A binder for this site on a bacterial DUF5615 domain-containing protein faced a mixed chemical surface: a strand edge with backbone groups open to hydrogen bonding, set among isoleucines, a tyrosine, a proline and several lysines and arginines. No assay was involved here, and every structure and binding outcome was a computed prediction.

Target sequence: MKFKIDENLPIEFADILKNNGYEASTIYSEALKGAKDTIVISVCQREERALITLDLDFADIQTYPPQDHKGIIVLRVSKQDKPYLILFLEKILPALSQYPLEGHLWIAEEGKIRIR

Starting minibinder, 93 residues: GMTLKELVEKIFEEYDKIKEELGKKYGIDPKNVVLEVPIGINGPQDLVSGMKNLAELYLKNKPEALKWLYKKAEEAFEKKAKEYREDQERARQ

Computed backbone of the complex, before any changes:
Amino acid sequence: MKFKIDENLPIEFADILKNNGYEASTIYSEALKGAKDTIVISVCQREERALITLDLDFADIQTYPPQDHKGIIVLRVSKQDKPYLILFLEKILPALSQYPLEGHLWIAEEGKIRIR
Amino acid sequence: GMTLKELVEKIFEEYDKIKEELGKKYGIDPKNVVLEVPIGINGPQDLVSGMKNLAELYLKNKPEALKWLYKKAEEAFEKKAKEYREDQERARQ
Repeated sequence: MKFKIDENLPIEFADILKNNGYEASTIYSEALKGAKDTIVISVCQREERALITLDLDFADIQTYPPQDHKGIIVLRVSKQDKPYLILFLEKILPALSQYPLEGHLWIAEEGKIRIR
Repeated sequence: GMTLKELVEKIFEEYDKIKEELGKKYGIDPKNVVLEVPIGINGPQDLVSGMKNLAELYLKNKPEALKWLYKKAEEAFEKKAKEYREDQERARQ
């Protein structure tokens, strides 16, 4: 399974996923901030990658139908500092092997994942 | 046997069939009704606890599991129908 790590997430997310047997890359660009969402999803589709993001706009199933993507994980967490986000990623990693992500939307919160 | 991942995919396939039926019943596009499967992540047992119960029911008594899925889908359609009525009332004010 291949991942794209959205701009506002720690770059360590890619390393953590790679250390757990996945492919991962990150998106770097401040010049694309105004067009970011449509470009981000287009890149993920072209590269056949699941997206991990903090942006709740990607949770809109009408705009981003889950069946059209390789998976979207939206992190809806109480804190967004790097240490907290890294620990949160490590907590949800076991679910990647046990539950379907491709063609689905995951809303990952403290204590639960809601799979759509 | 079937993995948990494969079983959850089967459950979503059943939801899709039910959504098509209920979409016709309620006059609501099924794409506008969100159905979800919650899983816990506080520890290893939480990763499977909610879905394990539904998975076990689906394997042991598929008709009862489908009845439960239908009930949950119907609740989601009722909620969406209520939202549409409330939106129409606000637009007329």

In the starting model, binder V37, I39 and I41 made backbone hydrogen bonds with target I115, I113 and G111. The binder's first helix laid L4, K5, V8, E9 and F12 across target Y99, P100 and H104, and binder E36 formed a salt bridge with target R116. Each mutant was made from the best design so far and compared with it.

The first mutant, F12M/E36I/I41T/N42Q, was computed to be strongly unfavorable. It gave up the aromatic ring against target H104, I115 and R116, the charge paired with R116, and an isoleucine lying against target F88 and I113. No reliable placement emerged for it, so these losses could not be weighed separately.

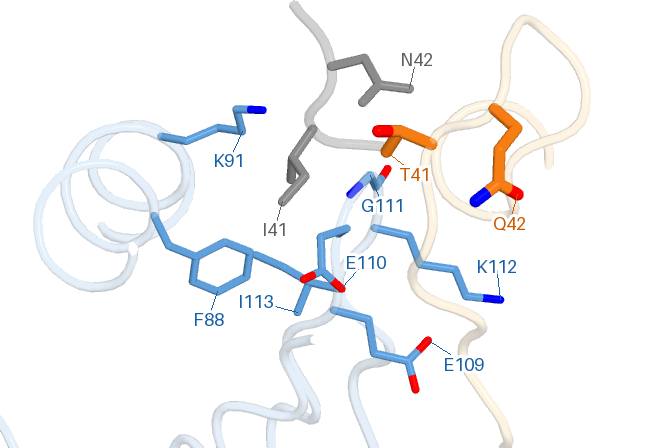
I41T and N42Q, overlaid on the earlier pose near target F88, K91, G111 and I113, with old side chains gray, new ones orange and target residues blue. In every panel, a dashed line is a polar contact in that particular model; the text goes by what most predictions agree on, which may be fewer bonds.

With E9Q, E36M and L47Q, the design was far less likely to bind, by the model. Binder E9 had hydrogen-bonded to target H104, and the backbone of L47 to target Y99. Methionine could not replace the salt bridge of binder E36, a plausible cost, although the new contacts were too uncertain to read.

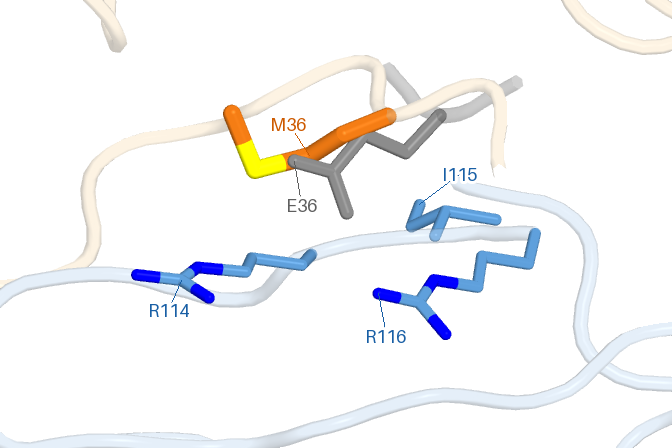
E36M beside target R114, I115 and R116.

E9A, N42E and V48A together were computed to be highly unfavorable. Alanine removed the binder side chain that had reached target P100 and H104, whereas the two loop positions had made little or no contact. The model settled on no dependable complex, leaving the cause open.

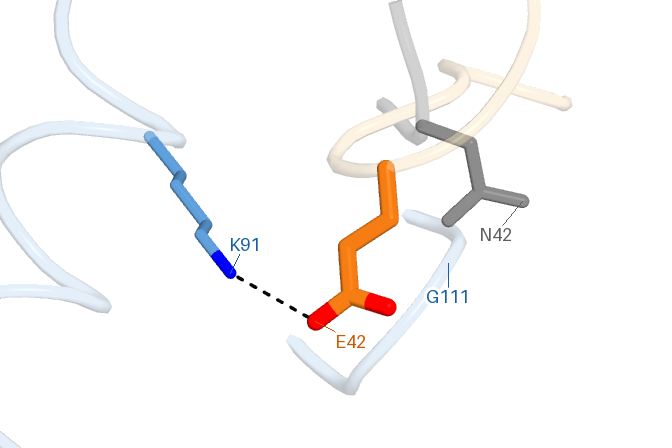
N42E near target K91 and G111.

The model rated K5Y/I41D/L47F much less likely to bind. Binder K5 had rested on target Q98, Y99 and P100, with L47 also beside Y99. Aspartate at 41 may have been costly in the partly nonpolar spot by target F88 and I113, but the mutant could not be positioned with confidence.

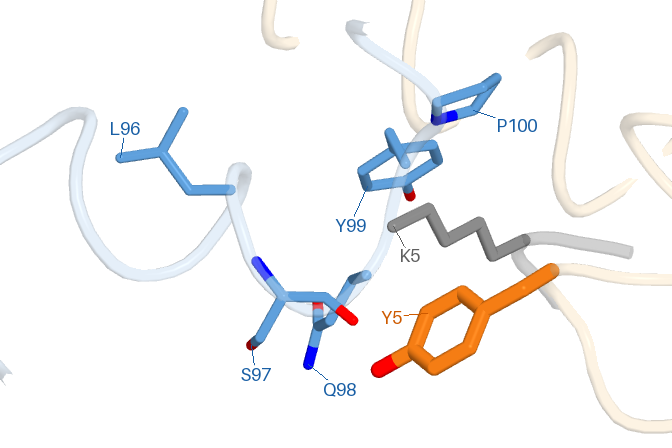
K5Y, overlaid on the earlier pose, along target L96 to P100.

Combining K5A, F12A, I39N and L47A was also computed to be very unfavorable. Three interface side chains were cut back, and a polar amide replaced the strand isoleucine that had touched target Y99 and I113. Lost nonpolar contact was a likely reason, though no trustworthy structure was available to show it.

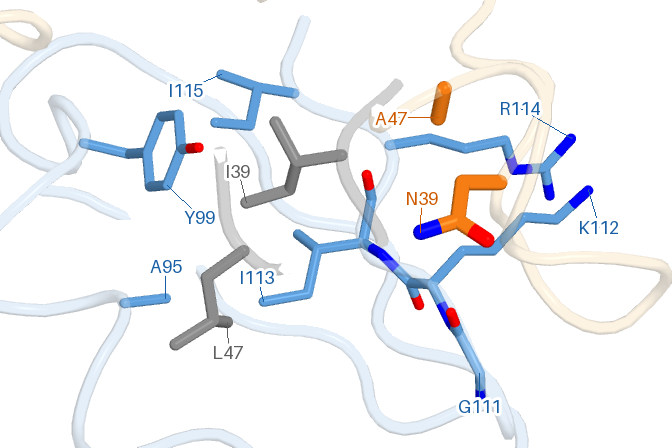
I39N and L47A, overlaid on the earlier pose near target Y99, I113 and I115.

P38S, N42D and Y58I made the design far more likely to bind, by the model. Binder N42 had only grazed target G111, whereas D42 sat against it and formed a salt bridge with target K91. Binder position 38 remained marginal and 58 had no steady contact, while K31 and N32 gained packing against target Q67 and Q62, respectively. The new charge pair may have helped, but it was not tested alone. All three changes were carried forward.

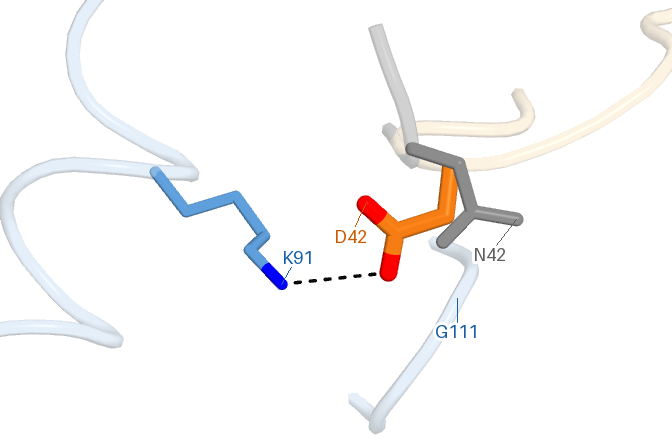
N42D with target K91 and G111.

The mutant P30E/N53K/L54E/A81V was computed to be favorable, and its changes were kept. These binder positions, in a loop, the second strand and the second helix, had no steady hold on the target before or after. The packing just gained by binder K31 and N32 disappeared, so the contacts did not explain the improvement.

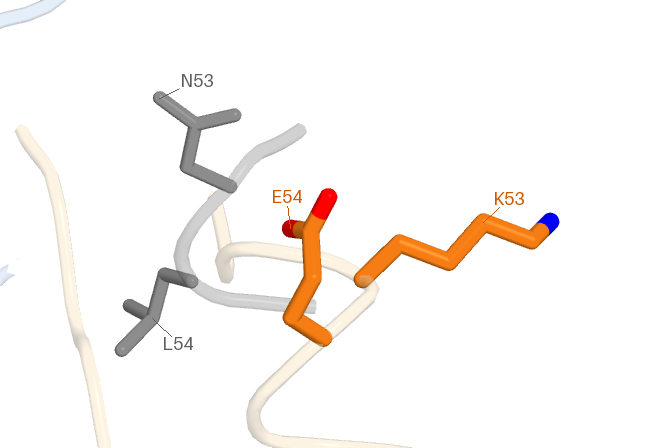
L54E and N53K, with the old binder overlaid on the new pose and no target residue close enough to draw.

Binding became much less likely, by the model, with L4V, F12A and I58D. Binder V4 still met target Y99, and position 58 stayed clear of the target. The clearest difference lay in the first helix at position 12, where phenylalanine had covered target H104, I115 and R116 and alanine scarcely reached H104, suggesting that the ring's broad surface mattered.

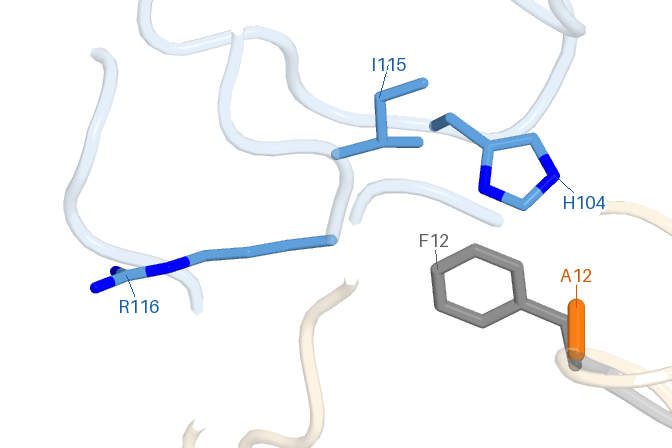
F12A facing target H104, I115 and R116.

N32D, G40D and L47P were computed to be favorable as a set and were retained. In its loop, binder D32 kept the hydrogen bond to target Q62, while D40 and P47 only brushed the target, like their predecessors. Binder I58 now lay against target I61 and Q62, although E9 lost its bond to target H104 and I41 its packing with target K112. Extra negative charge may have suited this basic surface, but no new salt bridge appeared.

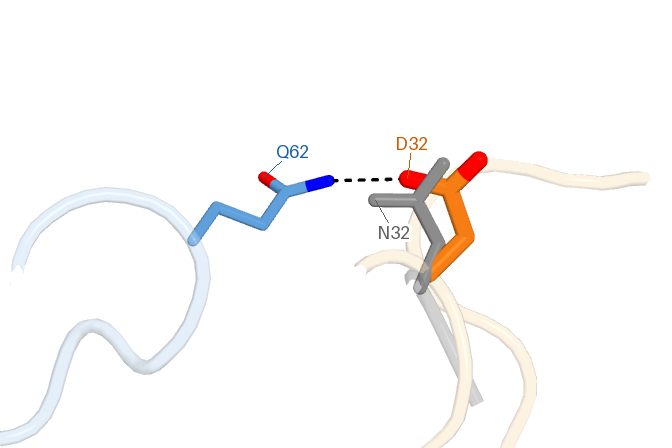
N32D next to target Q62.

For L4N/E36L/I39H, the computed effect was strongly unfavorable. Binder L36 still lay along target R114 and R116 but lacked the salt bridges that glutamate had by then made with both. Binder N4 traded contact with target Y99 for a hydrogen bond to the Q98 backbone, and H39 kept its strand pairing while bonding to Y99. The new polar links apparently did not make up for the lost charge pairing and aliphatic packing.

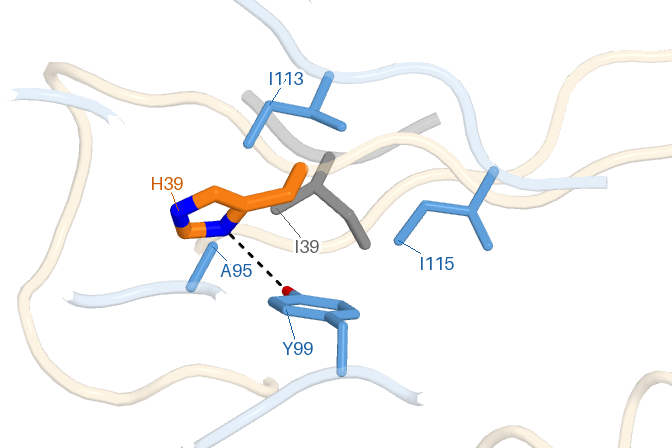
I39H among target A95, Y99, I113 and I115.

A mutant carrying F12N, V34A and I41V was far less likely to bind, by the model. Binder N12 hardly reached the patch that the ring had covered, A34 let go of target R116, and V41 kept its backbone bond but no longer touched target K91. Binder K5 and V8 also lost contact with target Y99, consistent with smaller side chains loosening the interface.

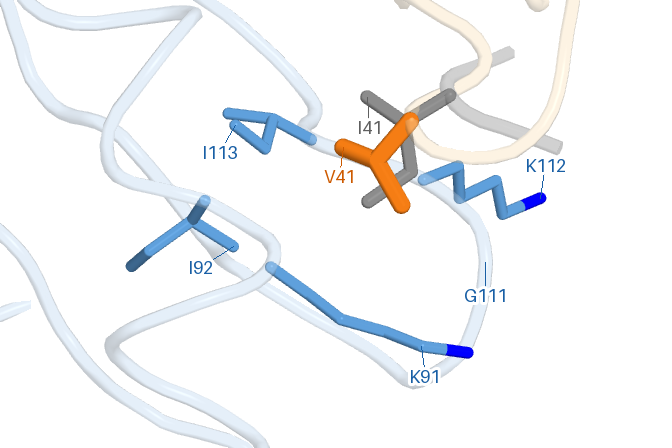
I41V near target K91, G111, K112 and I113.

K5E, S38L and D42H were computed to be markedly unfavorable. Binder E5 lost the backbone bond to target Q98 and the packing against Y99 and P100, while H42 lost the salt bridge to target K91. Binder L38 gained contact with target K112 and R114, seemingly too little to offset the losses in the helix and loop.

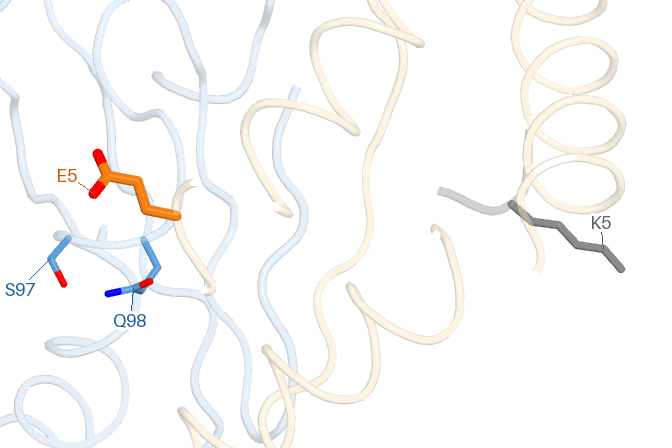
K5E near target S97 and Q98, with the old binder overlaid on the new pose.

By the model, F12E/S38V/I58M was much less likely to bind. Binder E12 hydrogen-bonded to target H104 but abandoned I115 and R116, so an acid seemed a poor substitute for the ring even beside an arginine. Binder V38 picked up target K112, while M58 left target I61 and Q62, and D32 lost its hydrogen bond there.

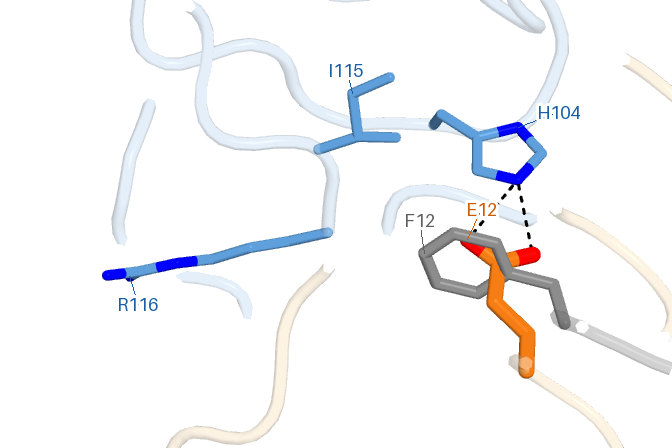
F12E with target H104, I115 and R116.

Introducing E9F, K31R, I39K and P47L was computed to be very unfavorable. Binder K39 lost both the packing against target Y99 and I115 and the backbone bond to I113, perhaps because a positive charge fitted badly on a nonpolar patch flanked by basic residues. Binder F9 added contact with target Y99, whereas R31 stayed peripheral and L47 made no lasting contact.

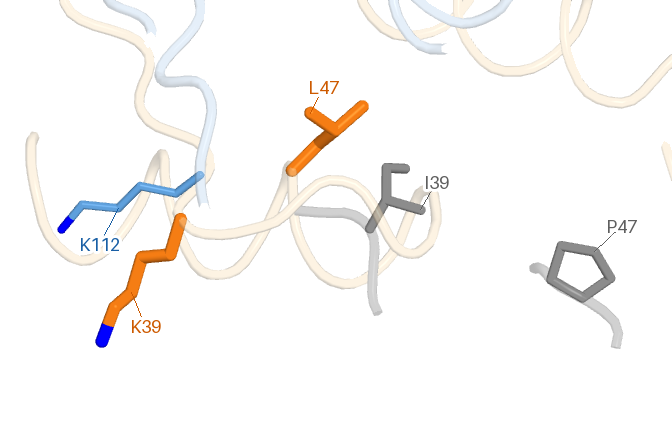
I39K and P47L with target K112, the old binder overlaid on the new pose.

F12N, D32L, V34T and I39M left the design far less likely to bind, by the model. The changes removed the binder's ring at 12 and its hydrogen-bonding side chain at 32, and altered two strand residues that had touched target R116, Y99 and I115. The resulting complex was too uncertain to assign a cause.

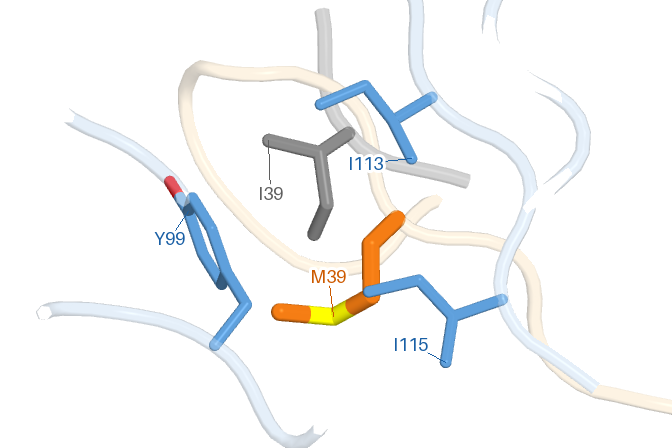
I39M beside target Y99, I113 and I115.

The mutant K5R/E9Q/V37I/D42N was computed to be roughly neutral and was not adopted. Binder R5 added hydrogen bonds to the backbone of target L96, S97 and Y99, while Q9 and I37 preserved the earlier contacts. Binder N42 held target K91 through a hydrogen bond in place of the salt bridge. Either gains and losses balanced, or neither counted for much.

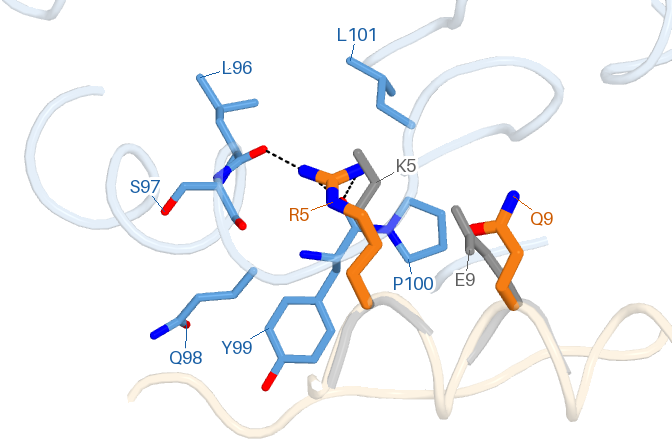
K5R and E9Q along target L96 to L101.

With V8Y, I39A, I41T and I58Y, binding was about as likely as before, by the model, and the best design so far stood. Binder A39 kept its backbone bond but lost target I115, which the larger Y8 now reached, possibly in compensation. Binder T41 added hydrogen bonds to the backbone of target G111 and K112, Y58 retained target I61 and Q62, and D42 lost its salt bridge.

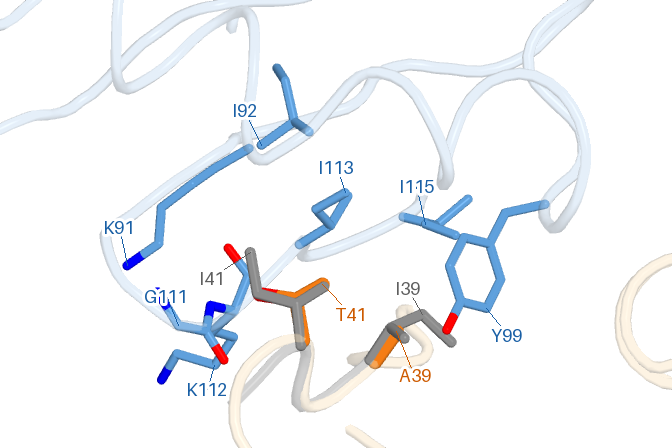
I41T and I39A near target Y99, G111, K112, I113 and I115.

L4I, K31Y, I39M and D42W were computed to be strongly unfavorable. Binder I4 and M39 kept their predecessors' partners, and Y31 remained at the fringe. Binder W42 leaned on target K91, E110 and G111 without a charge pair, while V8 lost target Y99 and I58 lost target I61 and Q62. Since the salt bridge had been given up elsewhere without a net penalty, added bulk or altered shape may have contributed.

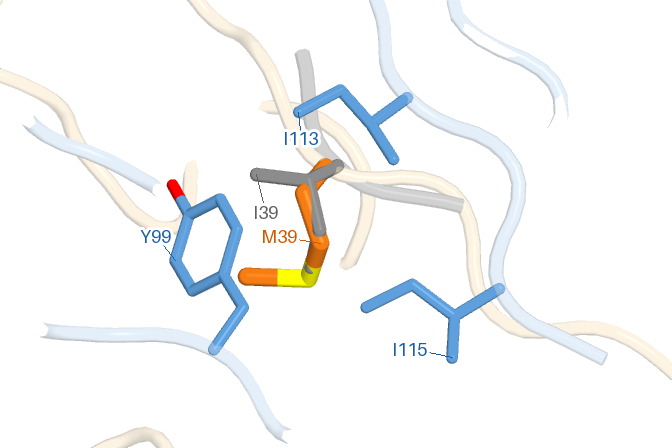
I39M among target Y99, I113 and I115.

The best design overall carried P30E, N32D, P38S, G40D, N42D, L47P, N53K, L54E, Y58I and A81V. By the model, it was far more likely to bind than the starting design, and its interface was predicted with confidence.

Final sequence: GMTLKELVEKIFEEYDKIKEELGKKYGIDEKDVVLEVSIDIDGPQDPVSGMKKEAELILKNKPEALKWLYKKAEEAFEKKVKEYREDQERARQ

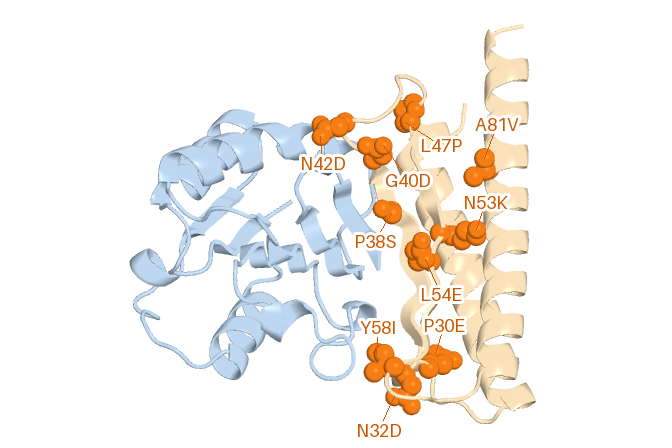
The whole final complex, with the target pale blue, the binder pale orange and side chains that differ from the start as orange spheres.

Because changes always came in groups, the preferences of single positions remained inferences. The predictions favored a binder that paired its backbone with the target strand through positions 37, 39 and 41, and covered target Y99 and P100 with helix residues L4, K5, V8 and E9. They favored phenylalanine at binder position 12, over target H104, I115 and R116, and nonpolar side chains at 34, 39, 41 and 58, although alanine at 39 and threonine at 41 were tolerated alongside tyrosines at 8 and 58.

Around that core, the predictions favored acids on the binder: E36 against target R114 and R116, D32 by target Q62, and the more dispensable D42 by target K91. The combinations to avoid were those that replaced binder F12, made position 36 nonpolar, put a polar residue or methionine at 39, or placed a bulky ring at 42.